User: The target is a methyltransferase type 11 domain-containing protein from a Thermoproteota archaeon, possibly just one domain of it.

Target sequence: MLSIGYRLLYSYVDSFRLTKVAHYSRLLRVIRYLPPLRTVVDIGAGYGIISDLIHLAVGTLYLIEKNPVLLEKIRSKTHEFENVETILADALNLPFTDDFADLVYFHDSFDEISDKVLALQEAERIIKRGGYLAVLDWDRGRLTTRIKEILLRRMGFPVNCWNLKEITSVIKGTGLRIMVARSNIDGSMTILAKKEKS

Starting nanobody: QVKLQESGGGLVQPGESLTLSCAVSVRDFSSYFMGWYRQAPGKQREMVASISSRGRTSYLDSVKGRFTVSRDNTKNTVKLQMNSLKPEDTAIYYCNALRVDEDRPSNYWGQGTQVTVSS

Co-folded model of the target and the binder:
Amino acid sequence: MLSIGYRLLYSYVDSFRLTKVAHYSRLLRVIRYLPPLRTVVDIGAGYGIISDLIHLAVGTLYLIEKNPVLLEKIRSKTHEFENVETILADALNLPFTDDFADLVYFHDSFDEISDKVLALQEAERIIKRGGYLAVLDWDRGRLTTRIKEILLRRMGFPVNCWNLKEITSVIKGTGLRIMVARSNIDGSMTILAKKEKS
Amino acid sequence: QVKLQESGGGLVQPGESLTLSCAVSVRDFSSYFMGWYRQAPGKQREMVASISSRGRTSYLDSVKGRFTVSRDNTKNTVKLQMNSLKPEDTAIYYCNALRVDEDRPSNYWGQGTQVTVSS
């Protein structure tokens, strides 16, 4: 029930293809300089706003979503893509073996996760040695993000945005090495981290 | 061939307990992520509880503290202890075995067992 405003917002965003390209370009700026990505995990895929574009850039894309209504909408968009798998699962207990993925990413999903530390620990567990973590979300260090957070909470979204320092501190605590950590002018942040080979 | 067989469902009164069991005939059972899912009439299937190959558990918020998932890797079984049952817990409960490795996911479902909590 708390997702009514969320459904309306994402239905509007999904209807505009230029918005999809903008969301995809945020992730593309992170991954285009990485080695080829065979196995990629999208945690909290939401309404799958970028899933129909990102799968073109990766070997196999796994879309993780705990909300069955959202997952069914993703599945209806992606069922024809041979390299996309949808999984109903909790970010806090991921159904992958250790050292599975070349890239695990959170794209506008991290702010809604209740136990961000545990989610990052799970992400680290499933990242291959030499693989990557990306977090692309809104930076609470920006005034525009704080205003957006207040408005979204009033609409019933269970958002709890963190600032760049908070997130990078937890990522370092998992043992991942920060490669990129920046607060962007548009109120977003971009984090790229690497899991050591040994 | 892989088989998942649920048992232990039934009709109970509010506040009572049930234990669901899932017998899993799969090679290398200990490597599988196991889950209990449920589907009430007119609703989407939802994850109720999961237990990883290492024994780590996760629960749907509405069942936390009432339900406990466990596995026995020597008997290839997964159990769901359901305490303090409520009418909203009425559903078909499914066992799921999932392993995602580099080739493709191995994803197996049981046929389900009905749990009915009288209102």

Where does the nanobody sit?

Model: Mostly on a strand and the following loop, around target L88 to F100, which mix hydrophobic side chains with polar ones such as D90, N93 and D98. Every verdict on binding comes from a predicted interface, so structures and outcomes alike are computed rather than measured. Numbering runs sequentially along each chain, with no antibody scheme. Each variant is compared with the baseline, the best design so far.

User: Is S52M+E102Q bad news for binding?

Model: Yes, predicted binding suffers badly, so the baseline stays. Binder S52 in CDR2 only grazes target N93, while E102 in CDR3 forms salt bridges with target R38 and K128. Methionine adds bulk and glutamine removes a charge. Either could hurt, but the variant cannot be placed reliably, so its contacts are unknown.

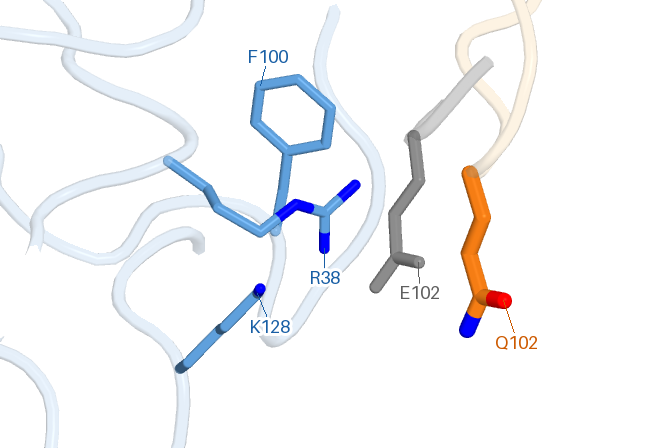
E102Q overlaid on the earlier pose near target R38, F100 and K128, with the old side chain gray, the new one orange and target residues blue. The close-ups each come from a single predicted structure, whose polar contacts are dashed; the text goes by what most predictions agree on, which may be fewer bonds.

User: Does R56L+V100A reduce affinity for the target?

Model: Yes, predicted affinity drops steeply, and the pair is discarded. Binder R56 in CDR2 hydrogen-bonds through its backbone to target N93, and V100 in CDR3 nestles against target Y62, F96 and F100. Alanine may leave that aromatic patch underfilled, though no dependable structure emerges and the two effects cannot be separated.

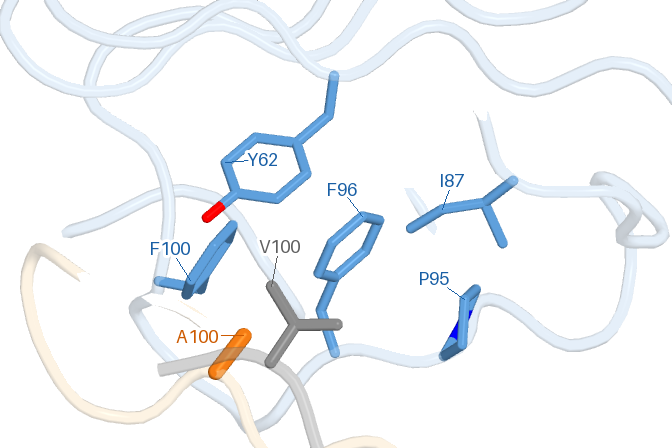
V100A beside target Y62, F96 and F100.

User: How would binding shift with F33Y?

Model: It is predicted to stay about level, so F33 remains. Either ring at this CDR1 position lies against target N93, L94 and P95. The ring seems to do the work, with the added hydroxyl offering no evident benefit.

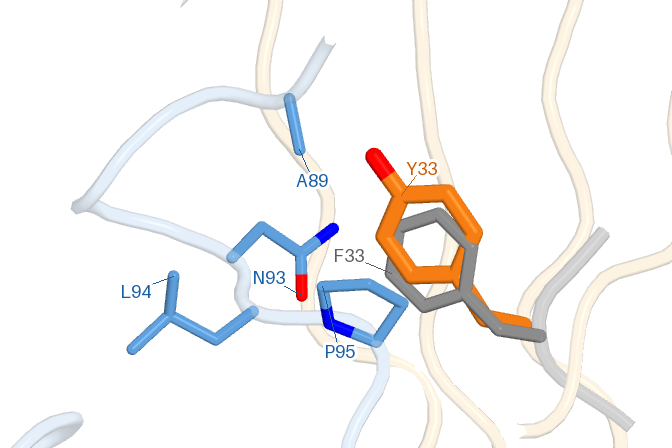
F33Y beside target N93, L94 and P95.

User: Does S50K+L98P spell trouble?

Model: Yes, binding is predicted to be much weaker, and neither is kept. Binder S50 in CDR2 hydrogen-bonds to target N93, and L98 in CDR3 rests on target P95. The variant's placement is uncertain. A long lysine might crowd the interface, or proline might distort the base of CDR3.

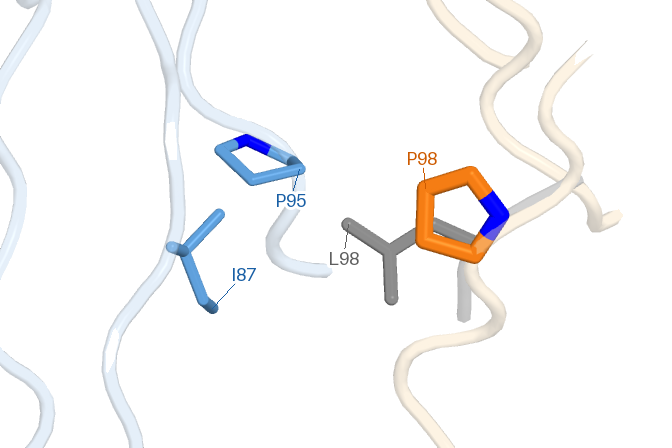
L98P overlaid on the earlier pose near target I87 and P95.

User: Does P105F lower affinity?

Model: No, predicted affinity rises greatly, and this becomes the baseline. Proline at this CDR3 position only brushes target E85, whereas phenylalanine lies against Y62, E85 and I87 on the target's strands. The larger ring probably buries hydrophobic surface that proline cannot reach.

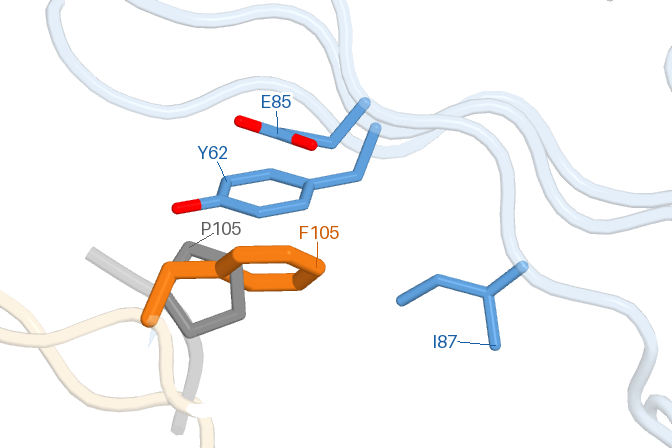
P105F beside target Y62, E85 and I87.

User: What would R54Y+R56Y do to binding?

Model: It would be expected to weaken sharply, so both CDR2 arginines stay. In the baseline, binder R54 pairs with target D98, while R56 now leans on target N93, L118 and E122 and forms a salt bridge with E122. Tyrosines cannot supply positive charge to these acidic residues, a plausible cost, although the variant gives no trustworthy structure to check.

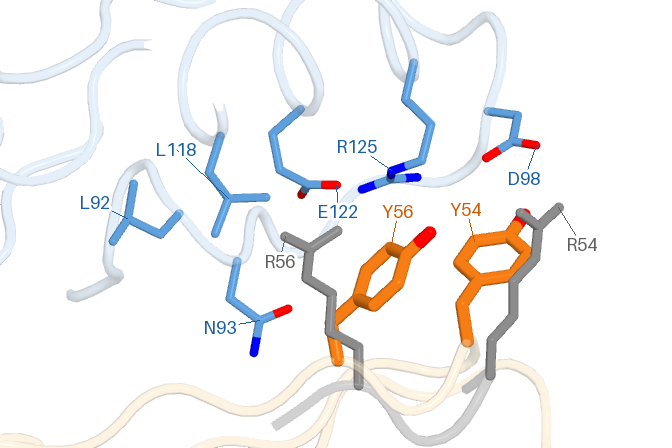
R54Y+R56Y near target N93, D98, L118 and E122.

User: Is V100I+E102P bad for binding?

Model: No, predicted binding improves, and both join the baseline. Binder I100 keeps valine's contacts with target Y62, F96 and F100. P102 gives up the salt bridges to target R38 and K128 and settles against target F100. Fuller hydrophobic coverage or a stiffer CDR3 may explain the gain, but neither mutation can be credited alone.

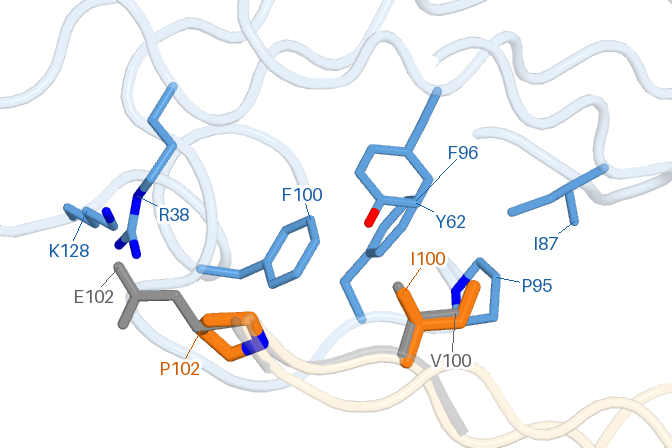
V100I+E102P near target R38, Y62, F96, F100 and K128.

User: Does S52T+R54K cost affinity?

Model: Yes, computed affinity falls a long way, and the baseline holds. Binder T52 skims target N93 just as serine does, and K54 retains the salt bridge to target D98. Both CDR2 mutations are chemically conservative, and the contacts do not explain the loss.

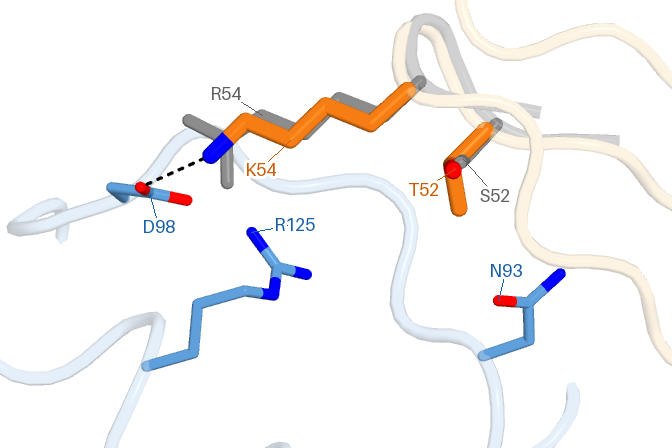
S52T+R54K near target N93, D98 and R125.

User: How would binding respond to T57F?

Model: Little change is predicted, and it is not adopted. Both threonine and phenylalanine at this CDR2 position make only glancing contact with target N93, though neighboring binder S58 loses its packing against N93. The ring apparently finds little to bury.

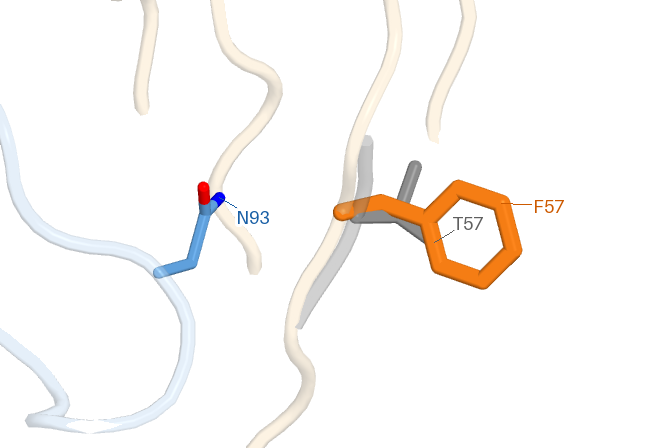
T57F near target N93.

User: Is S50D+I51D bad news?

Model: Yes, modelled binding suffers heavily, so both are dropped. Binder D50 still hydrogen-bonds to target N93, while D51 loses isoleucine's faint contact there. Elsewhere in CDR2, R54 leaves target D98 for N93 and E122, coming near the like-charged R125. Binder R56 loses its salt bridge to target E122, and S58 its hydrogen bond to target D90. The new negative charges may rearrange the loop, especially as position 51 usually faces a nanobody's core.

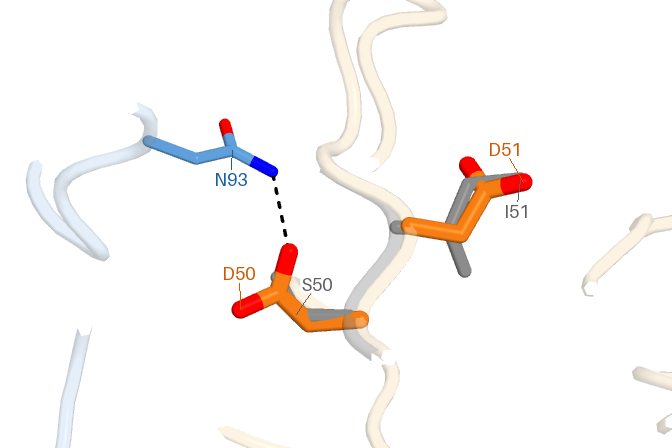
S50D+I51D near target N93.

User: Does S52Y reduce affinity?

Model: Yes, predicted affinity decreases greatly, so serine stays. The tyrosine reaches beyond target N93 toward F96, T97 and R125 without sitting firmly on any, and binder framework residue Q44 loses contact with target P68. This suggests that bulk here nudges the whole nanobody out of position.

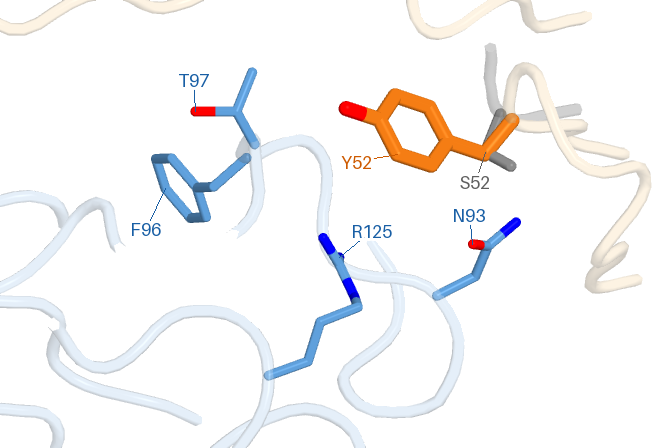
S52Y near target N93, F96, T97 and R125.

User: How would binding shift if the nanobody took on R56K+D101Y?

Model: It is expected to hardly move, leaving the baseline unchanged. Binder K56 preserves the backbone hydrogen bond to target N93 and the salt bridge to E122, and adds a hydrogen bond to the backbone of target L92. In CDR3, Y101 brushes target T97 and F100 as aspartate does, plus Y62. Together these additions bring no clear advantage.

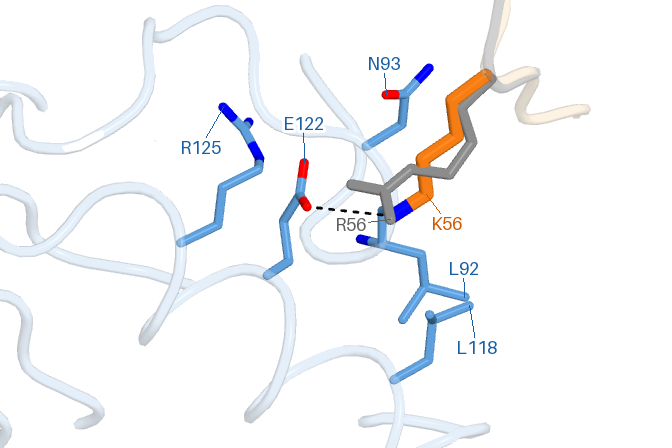
R56K near target L92, N93 and E122.

User: Is F33Q+S52F harmful to binding?

Model: Yes, the predicted loss is large, and neither carries forward. The variant has no reliable bound arrangement. Glutamine removes the binder ring covering target N93, L94 and P95, while phenylalanine adds bulk beside N93. Given S52Y, the bulk could suffice, so the cost of F33Q itself is unclear.

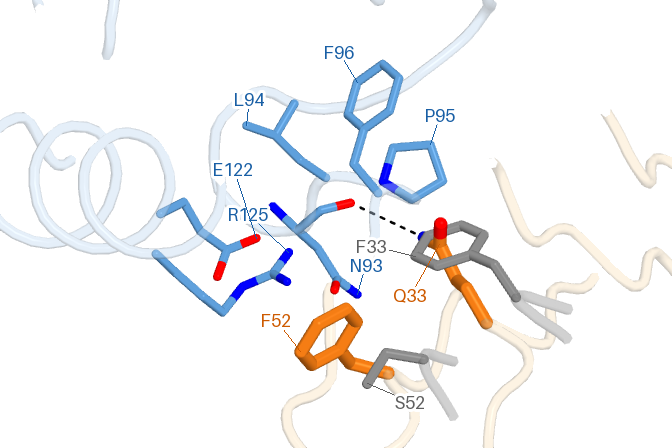
F33Q+S52F near target N93, L94 and P95.

User: Does R99Y+D101S weaken affinity?

Model: No, predicted affinity increases, making this the baseline. Binder R99 has no lasting contact, and D101 only grazes target T97 and F100. Now Y99 and S101 both press against T97, and the backbone of binder I100 gains hydrogen bonding to T97, including to its backbone. The pair seems to seat CDR3 more closely, even though binder R54 ends up near the positive target R125.

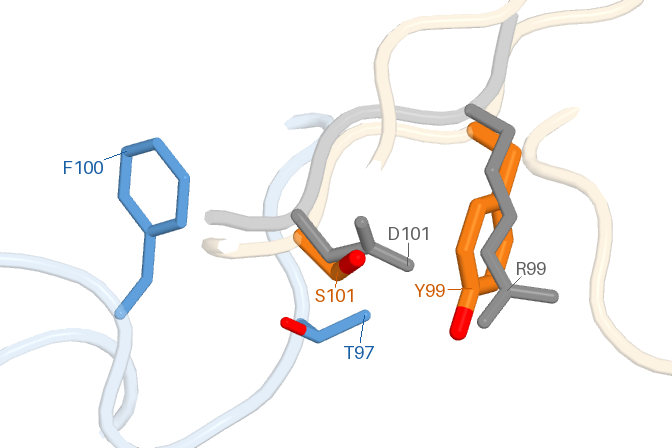
R99Y+D101S beside target T97 and F100.

User: What would happen to binding with S50G+S52G?

Model: It is predicted to weaken, so both serines remain. The glycines only skim target N93, and the hydrogen bond from binder position 50 disappears. Binder S58 switches its hydrogen bond from target D90 to N93 and stops packing against D90. Lost polar contacts or a floppier CDR2 could be responsible.

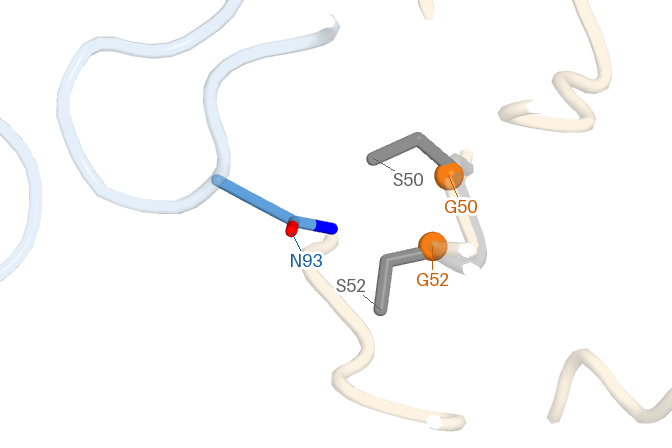
S50G+S52G near target N93.

User: Is R56G bad news for binding?

Model: No, the prediction is roughly neutral, and the baseline stays. Glycine loses the salt bridge to target E122 and the packing against N93, but keeps the backbone hydrogen bond to N93. The arginine side chain therefore looks dispensable here. That hints that V100A and R54Y drive the losses in their pairs, although those involve other baselines and other replacements for R56.

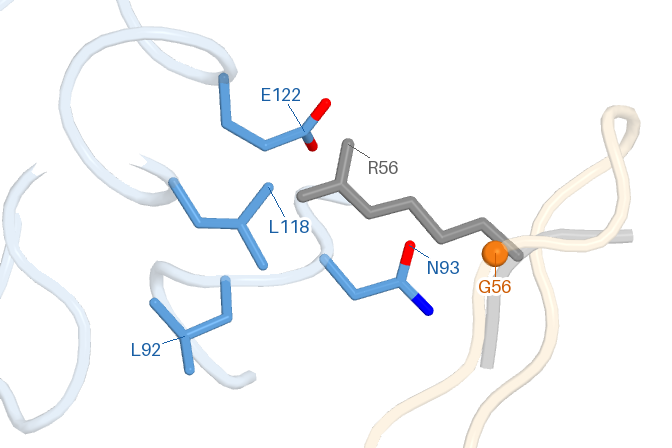
R56G near target N93 and E122.

User: Which design comes out best overall?

Model: The one carrying R99Y+V100I+D101S+E102P+P105F, all in CDR3. It is predicted to bind much better than the starting nanobody, and its interface is modelled with confidence.

Final sequence: QVKLQESGGGLVQPGESLTLSCAVSVRDFSSYFMGWYRQAPGKQREMVASISSRGRTSYLDSVKGRFTVSRDNTKNTVKLQMNSLKPEDTAIYYCNALYISPDRFSNYWGQGTQVTVSS

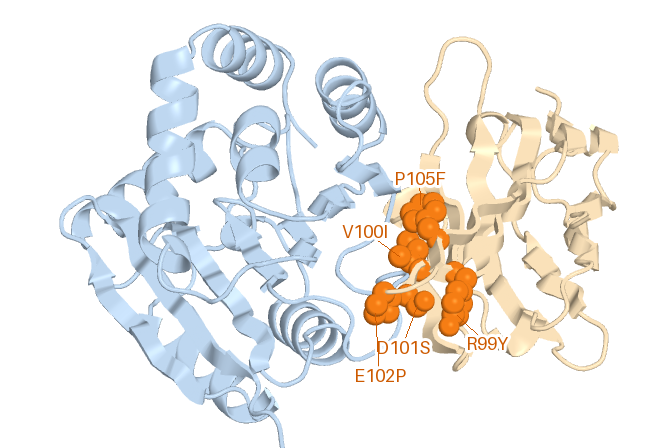
The whole final complex, with the target pale blue, the binder pale orange and side chains that differ from the start as orange spheres.

User: So what does this target want from a binder?

Model: The predictions favor a CDR3 that covers the target's hydrophobic surface. An aromatic ring at binder position 105, against target Y62 and E85, is the only gain traced to a single mutation. Nonpolar I100 and P102 help as a pair around target Y62, F96 and F100, despite the lost salt bridges. Aromatic Y99 and small S101 also help together, beside target T97.

Elsewhere they favor keeping an aromatic residue at binder position 33 over target N93 to P95, small polar S50 and S58 for hydrogen bonds to target N93 and D90, serine at 52, and R54 facing target D98. Binder Y37 and L98 contact target L88 and P95, though neither is tested alone. Binder position 56 tolerates glycine and 57 tolerates phenylalanine, without gain.

The predictions argue most directly against bulk at binder position 52. From paired mutations, they also caution against charges at 50 and 51, glycines at 50 and 52, replacing R54, losing the ring at 33, proline at 98 and shrinking the side chain at 100.